The binder covers a mostly helical patch on a bacterial DUF2200 domain-containing protein, where helices near the N-terminus and the loop between them lie alongside a helix from much later in the chain. The binder is a nanobody, and all three of its CDR loops reach this surface. Nothing here comes from experiment: structures and binding effects alike are computational predictions.

Target: MEKHRIYSVSVASVYPHYVAKAEKKGRTKAEVDEIICWLTGYGPQALDDQLAKNTSLENFFAQAPRMNPSRSLITGVICGVRVEEIQDTTMREIRYLDKLIDELAKGKAMDKILRK

Starting nanobody: QVQLVESGGGMVQPGGSLRLSCAASGFTFSIYYMSWVRRAPGKGPEWVSYINHNGSDIDYADSVKGRFTISRDNAKNTLYLQMNSLKPEDTALYYCAREGYTSDGLEIDIWGQGTQVTVSS

Backbone model:
């Protein structure tokens, strides 16, 4: 478990993993982008800018325009932990995104993924 | 198409130095964690060092700390391992490796073929 190393991972190296996971299950890059933008408040161009700058995951969430307050409704297990039980803010934001992409890959409808 | 090609191995006396290089191609080198792993004769793989995409996160195995230095040149798509004060126990096949993000964390997803380092009198 290399949790501190994950904070220093570039979002640009994580993003292809998410797109590949979704596309293997017939979901789309556009849906991945919509989830990221919903979670973080980045617009599509701002997301592209962060990817191009190789922003670390830690800084990606720290610089987010507005983390969606409905993210607190995200619950359940991802990567062996319950997301609602994660205390560290940075790890929790990362696992929220991991959880949402996992739901997409498992076929969940976008209106259920994007909590209100 | 995705390739990691190591070079710079060879024979050296105890106390000597070598610099290993790893040329990366077929992927965007500048966004990935990279690592060095070694395999001594008759032994399993032993992690040596890692470096993140911009050098802000670096670590070493205790057995090499203070003697080895990992670095990278993203403009040249090259990873380096400077090895000083070499000991016979450093004799191994040294692999360059790329670490990819997975749901379980960072895992090696691309290996080079390795370059042999032999330290002996």
């Amino acid at each position: 478990m290399e949790k501190h190393r994950i904070y220093s991972v570039s979002v640009a190296s994580v993003y292809p993993h998410y797109v590949a996971k979704a596309e293997k299950k017939g979901r789309t890059k556009a849906e991945v982008d919509e989830i990221i933008c919903w979670l973080t408040g980045y617009g599509p161009q701002a997301l592209d800018d962060q990817l191009a700058k190789n922003t670390s995951l830690e800084n990606f969430f720290a610089q987010a325009p507005r983390m969606n307050p409905s993210r607190s409704l995200i619950t359940g297990v991802i990567c062996g932990v319950r997301v609602e039980e994660i205390q560290d803010t940075t790890m929790r934001e990362i696992r929220y995104l991991d959880k949402l992409i996992d739901e997409l890959a498992k076929g969940k409808a976008m209106d259920k993924i994007l909590r209100k | 198409q995705v390739q990691l090609v190591e070079s710079g191995g060879g024979m050296v006396q105890p106390g000597g130095s070598l610099r290993l290089s790893c040329a990366a191609s077929g992927f965007t080198f500048s966004i990935y964690y990279m690592s060095w792993v070694r395999r001594a004769p008759g032994k399993g793989p032993e992690w040596v060092s890692y470096i993140n995409h911009n050098g802000s996160d670096i670590d070493y195995a205790d057995s090499v700390k203070g003697r080895f230095t990992i670095s990278r040149d993203n403009a040249k798509n090259t990873l380096y391992l400077q090895m000083n004060s070499l000991k016979p126990e450093d004799t191994a096949l040294y692999y360059c490796a790329r670490e990819g993000y997975t749901s379980d964390g960072l895992e090696i997803d691309i290996w080079g073929q390795g370059t042999q380092v032999t330290v002996s009198s």

Numbering runs sequentially along each chain and follows no antibody scheme. At the outset, CDR1 lies along the target from R5 to S13, CDR2 meets target R5, S8, S10 and N54, and CDR3 reaches from target R5 across to H17 and D98. Each mutant is made from, and compared with, the working design, meaning the best sequence so far.

The E99M/L106I change is predicted to hurt binding badly. In CDR3, E99 forms a salt bridge with target R5, while L106 rests against target R5 and V9. Methionine cannot supply the negative charge, and isoleucine branches closer to the backbone than leucine. The mutant has no reliable docked position; the lost charge is a plausible cause, though the edits are not separated.

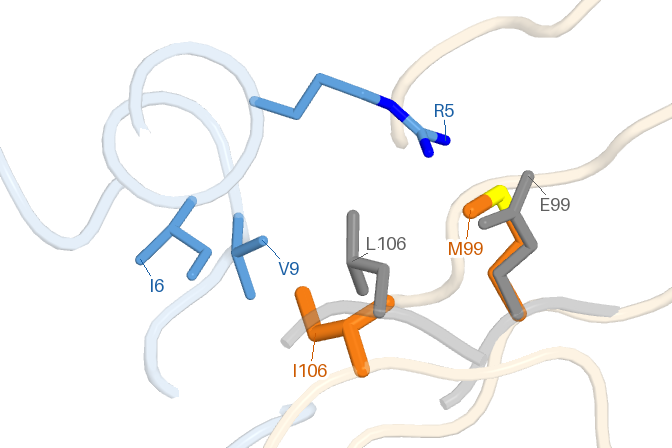
E99M/L106I laid onto the earlier pose, with old side chains gray, new ones orange, and target R5, I6 and V9 blue. Here and below, any dashes link polar atoms that lie close in one sampled model; a bond that most other predictions lack is treated as absent in the text.

Taken as a pair, E99Q/Y101K appears to strongly disfavor binding in the model. Glutamine keeps the shape of E99 without its charge. Binder Y101 nestles among target I6, V14, H17 and Y18 and hydrogen-bonds to D98. Lysine could in principle pair with that aspartate, but it lacks a broad ring for packing, and no convincing complex emerges.

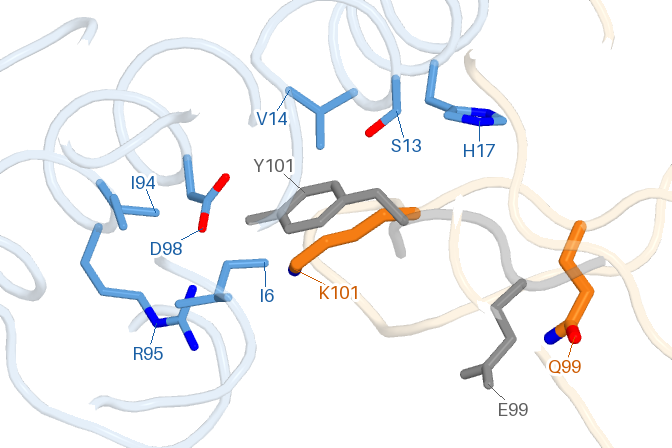
E99Q/Y101K with target I6, V14, H17 and D98.

I31H/Y32N is expected to weaken binding severely. Binder I31 lies against target A12 and S13, with its backbone bonded to S10, and Y32 also leans on S13. More polar side chains may cover this helix less well, although the mutant's placement is too uncertain to show it.

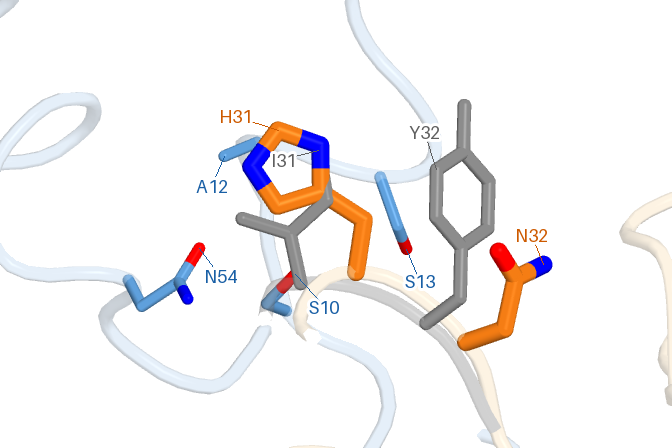
I31H/Y32N beside target S10, A12, S13 and N54.

With I31N/N52Q/T102Q introduced, predicted affinity falls steeply. Besides replacing I31, the mutant lengthens N52 in CDR2, which hydrogen-bonds to the backbone of target S8, and T102 in CDR3, which only grazes target H17. An extra methylene could push the amide at 52 out of register, but without a trustworthy structure no single edit can be blamed.

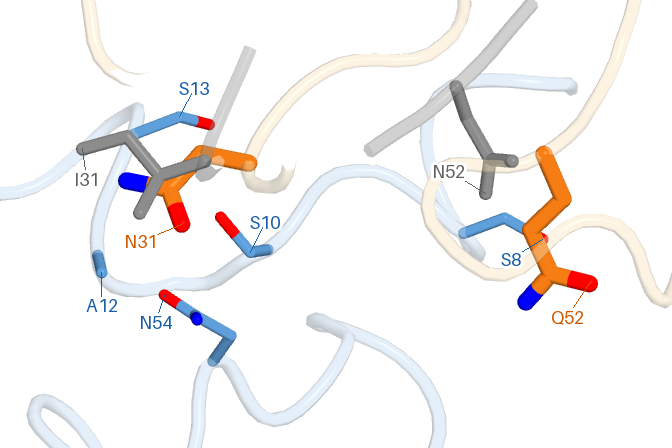
I31N and N52Q near target S8, S10, A12 and S13.

The T102S/S103G change helps predicted binding, and this mutant becomes the working design. Both positions only skim the target before and after, though G103 now also approaches target R95 and D98. The clearer gain is next door, where binder D104 settles against target C79 and bonds through its backbone to R95. Smaller residues, including a flexible glycine, may let CDR3 sit closer.

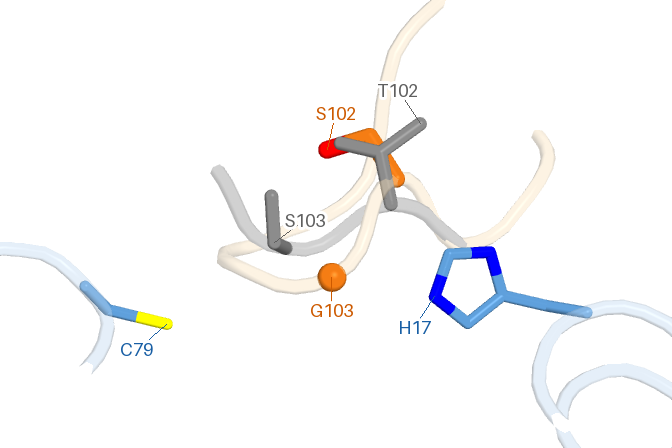
T102S/S103G with target H17 and C79.

Taken on its own, G100A appears to favor binding in the model, and it is carried forward. Neither residue keeps a lasting contact with the target, although the backbone of binder I31 gains a hydrogen bond to target S13. Alanine restricts backbone motion and might steady CDR3, but local contacts do not explain the gain.

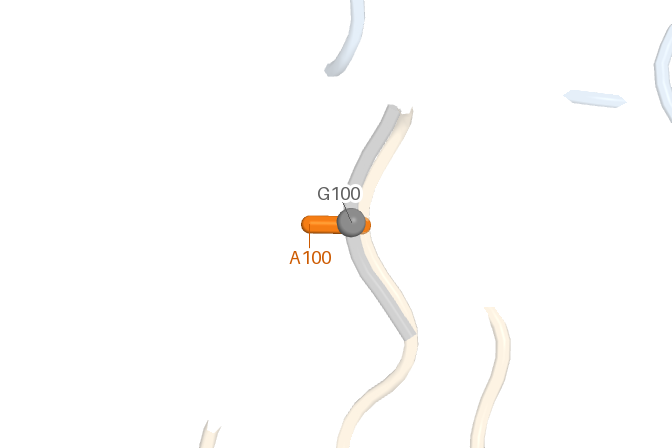
G100A, with no target residue close enough to draw.

D104R is expected to leave binding about as it is, so D104 stays. The backbone bond to target R95 survives, and the arginine lies against target C79. A bond made by the main chain can tolerate even a reversal of side-chain charge, which probably accounts for the indifference.

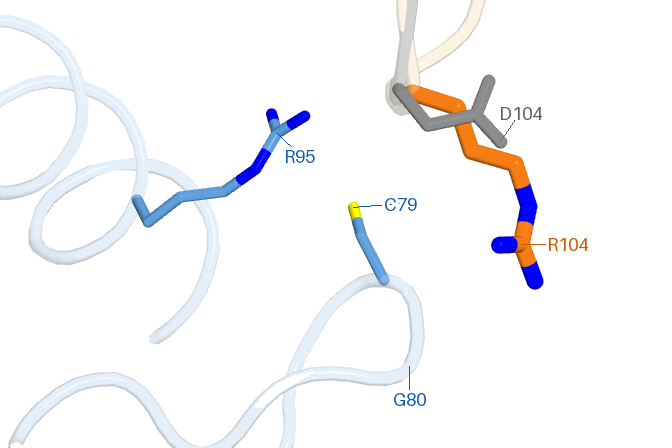
D104R near target C79, G80 and R95.

With Y101F introduced, computed affinity drops sharply. In the working design, Y101 packs among target I6, V14, H17 and Y18 and hydrogen-bonds to both R95 and D98. Phenylalanine keeps the ring and removes only the hydroxyl, yet the binder no longer docks convincingly. This suggests that the site needs a polar tip on the ring to satisfy its charged residues.

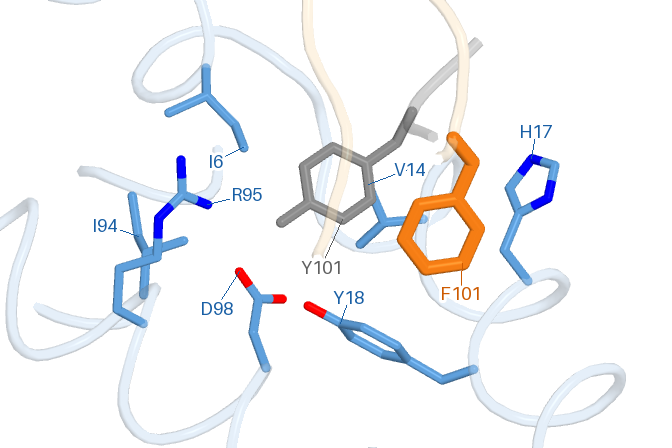
Y101F among target I6, V14, H17, Y18, R95 and D98.

The S30L/D57I/G103P change greatly hurts modelled binding. Binder S30 and G103 merely brush the target, while D57 rests on target S8. Proline could forbid a loop shape that glycine allows, and the other edits put hydrophobic groups beside polar target residues. The pose is too doubtful to distinguish these possibilities.

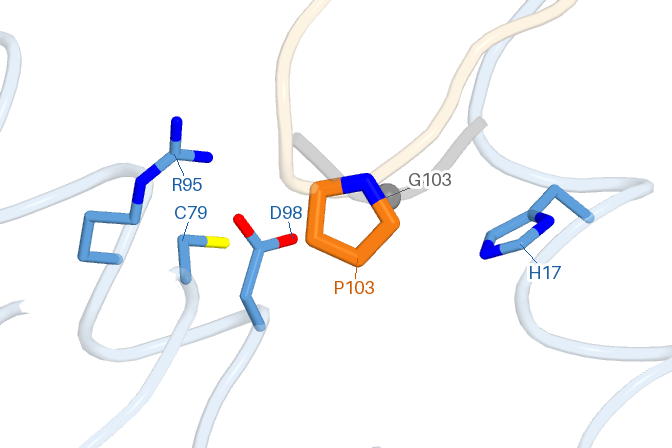
G103P with target H17, C79, R95 and D98.

Taken together, N52A/H53V/L106Y appears to disfavor predicted binding heavily. Binder N52 and H53 hydrogen-bond to the backbone of target S8 and N54, respectively, which alanine and valine side chains cannot do. Tyrosine also adds bulk where L106 meets target R5. Any of these could explain why no dependable complex is found.

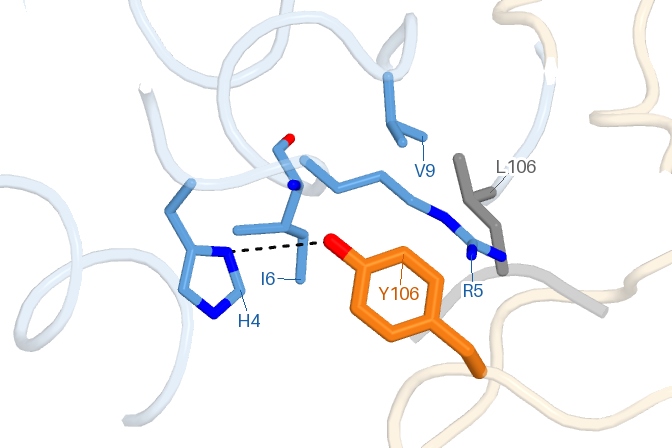
L106Y beside target H4, R5, I6 and V9.

I31S/D104R is expected to leave binding roughly unchanged and is not kept. S31 gives up the packing on target A12 and S13 and the backbone bond to S10, but gains a hydrogen bond to target N54. R104 again touches target C79, while binder D57 loses contact with target S8. Gains and losses seem to cancel.

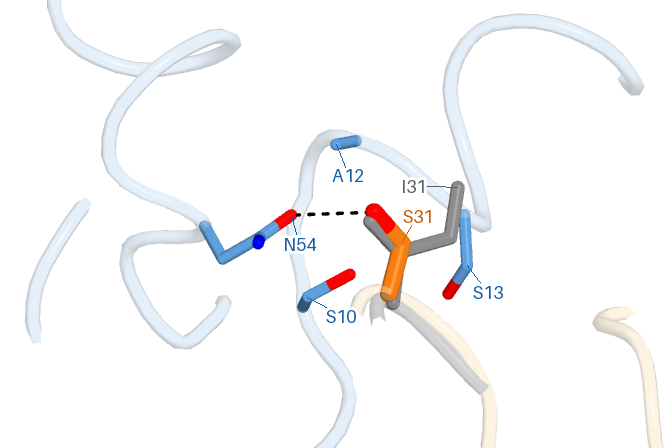
I31S with target S10, A12, S13 and N54.

With D104A introduced, predicted affinity holds steady, and the working design is unchanged. Alanine makes the same backbone bond to target R95. Acidic, basic and small nonpolar residues all serve here, so the main chain seems to be what counts.

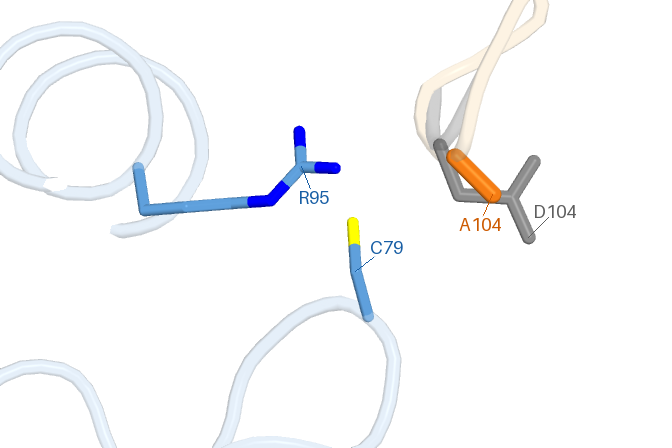
D104A beside target C79 and R95.

The Y101F/L106Y change is computed to hurt binding severely. It removes the hydroxyl near target R95 and D98 and enlarges the residue against target R5, leaving no credible pose. Because Y101F alone already causes a large predicted loss, this mutant says little about L106Y.

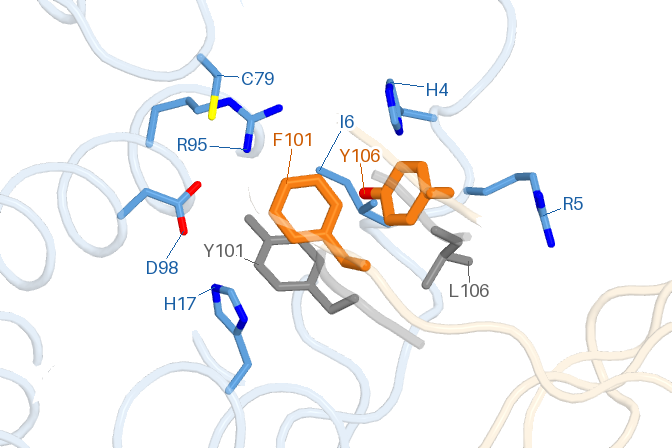
Y101F/L106Y laid onto the earlier pose, with target R5, I6, H17, R95 and D98.

Taken on its own, G103D appears binding-neutral in the model, and glycine stays. The aspartate gains a hydrogen bond to target H17 and a salt bridge with target K21, but binder D104 loses its backbone bond to R95. That loss, plus the cost of stripping water from charged groups, may offset the new contacts.

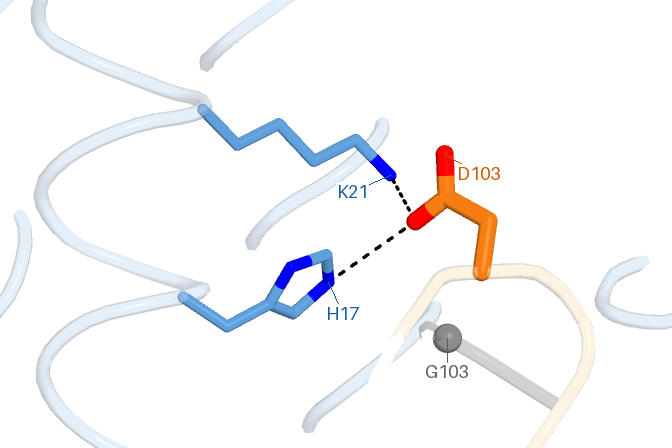
G103D with target H17 and K21.

G105W is expected to leave binding much the same and is set aside. Binder G105 hardly reaches target I6, whereas tryptophan spreads over H4, I6 and M91. The added packing brings no evident benefit, perhaps because the loop pays a price to accommodate the ring.

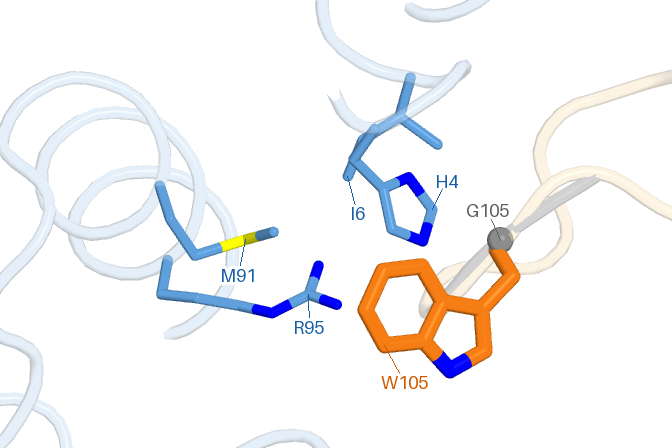
G105W with target H4, I6, M91 and R95.

With Y101N introduced, modelled affinity plunges, and the binder's position becomes uncertain. Asparagine can form hydrogen bonds, but it is probably too short to fill the space among target I6, V14, H17 and Y18 and still reach D98. Read alongside Y101F, this implies that ring and hydroxyl are needed together.

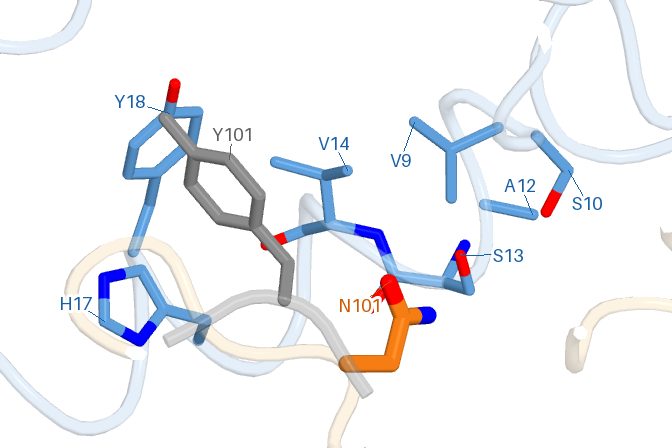
Y101N laid onto the earlier pose, with target V14, H17 and Y18.

The I31S/D57Y/S102T change is predicted to help binding, and all three edits enter the working design. S31 trades nonpolar packing for a hydrogen bond to target N54, this time keeping its backbone bonds to both S10 and S13. Y57 holds the contact with target S8 and extends to K3, whose long side chain can lie against an aromatic ring. T102 restores the starting residue and still only grazes target H17. Since I31S brings no gain when paired with D104R, Y57 is a tempting explanation, but no mutant isolates it.

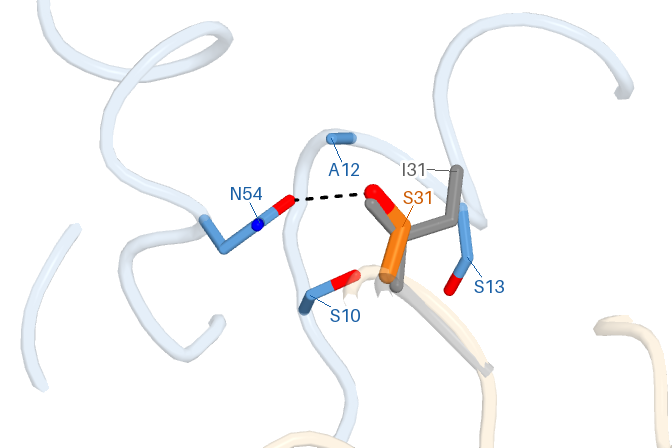
I31S near target S10, A12, S13 and N54.

Taken as a set, Y32S/Y33W/H53Q appears to strongly disfavor computed binding. Binder Y32 covers target S13, Y33 packs against R5 and V9 while bonding to the R5 backbone, and H53 rests on S10 and bonds to the backbone of S8 and N54. Serine is much smaller, tryptophan is bulkier and has no hydroxyl, and glutamine has no ring. Together they probably spoil a close fit, though no reliable structure shows how.

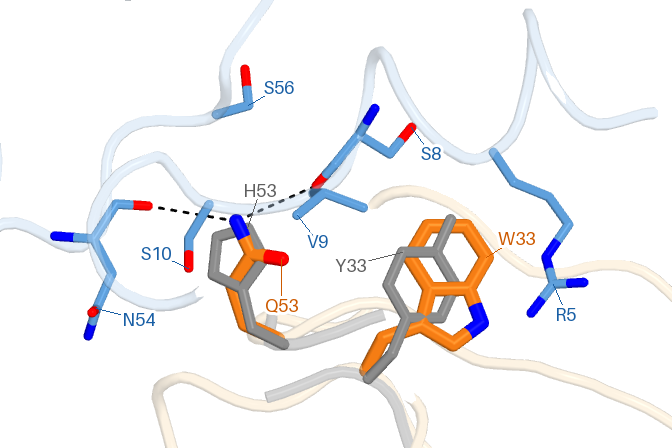
Y33W and H53Q with target R5, S8, V9, S10 and N54.

S31T/Y33F is expected to weaken binding and is not adopted. F33 packs against target R5, S8 and V9 but cannot hydrogen-bond to the R5 backbone. T31 touches target A12 and N54, yet loses the hydrogen bond to N54 and the backbone bond to S13. Packing seems a poor substitute for these bonds, although each edit's share is unknown.

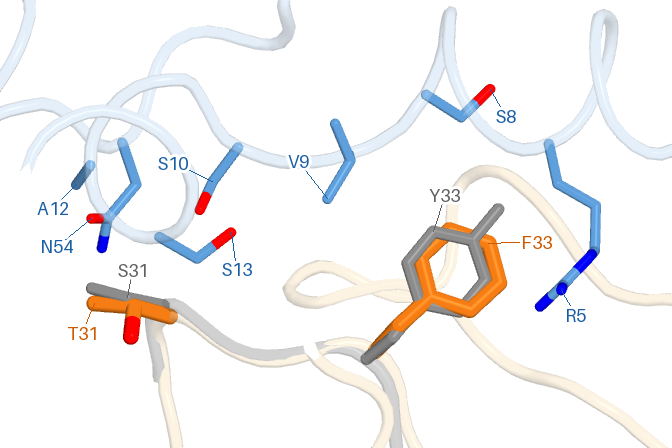
S31T/Y33F with target R5, V9, A12, S13 and N54.

The best design overall carries I31S/D57Y/G100A/S103G. Its predicted binding is far better than that of the starting nanobody, and its interface is modelled with confidence.

Final nanobody: QVQLVESGGGMVQPGGSLRLSCAASGFTFSSYYMSWVRRAPGKGPEWVSYINHNGSYIDYADSVKGRFTISRDNAKNTLYLQMNSLKPEDTALYYCAREAYTGDGLEIDIWGQGTQVTVSS

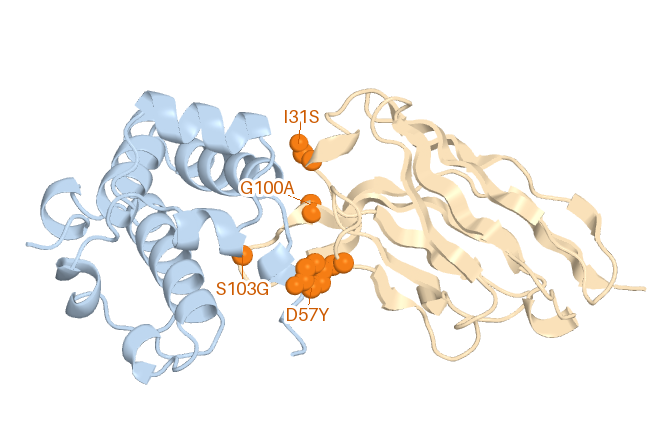
The final complex, with the target pale blue, the binder pale orange, and side chains that differ from the start as orange spheres.

Against this target, the predictions favor a tyrosine at binder position 101, with its ring among target I6, V14, H17 and Y18 and hydrogen bonds to R95 and D98. Single edits support this directly. Combined edits also argue for keeping the group around target R5: the acidic E99, the hydroxyl-bearing Y33 and the aliphatic L106, joined by the untested Y50. They likewise favor Y32 against target S13, and N52 and H53 as polar partners for the target backbone.

The predicted gains come from around this core: alanine at binder position 100 and, each in the company of other edits, glycine at 103, serine at 31 and tyrosine at 57. Position 104 accepts varied side chains, and extra contacts from aspartate at 103 or tryptophan at 105 bring no clear advantage. The predictions advise against replacing Y101, even with phenylalanine, and, less directly, against neutralizing E99, removing hydrogen-bonding groups at 33, 52 and 53, or placing proline at 103.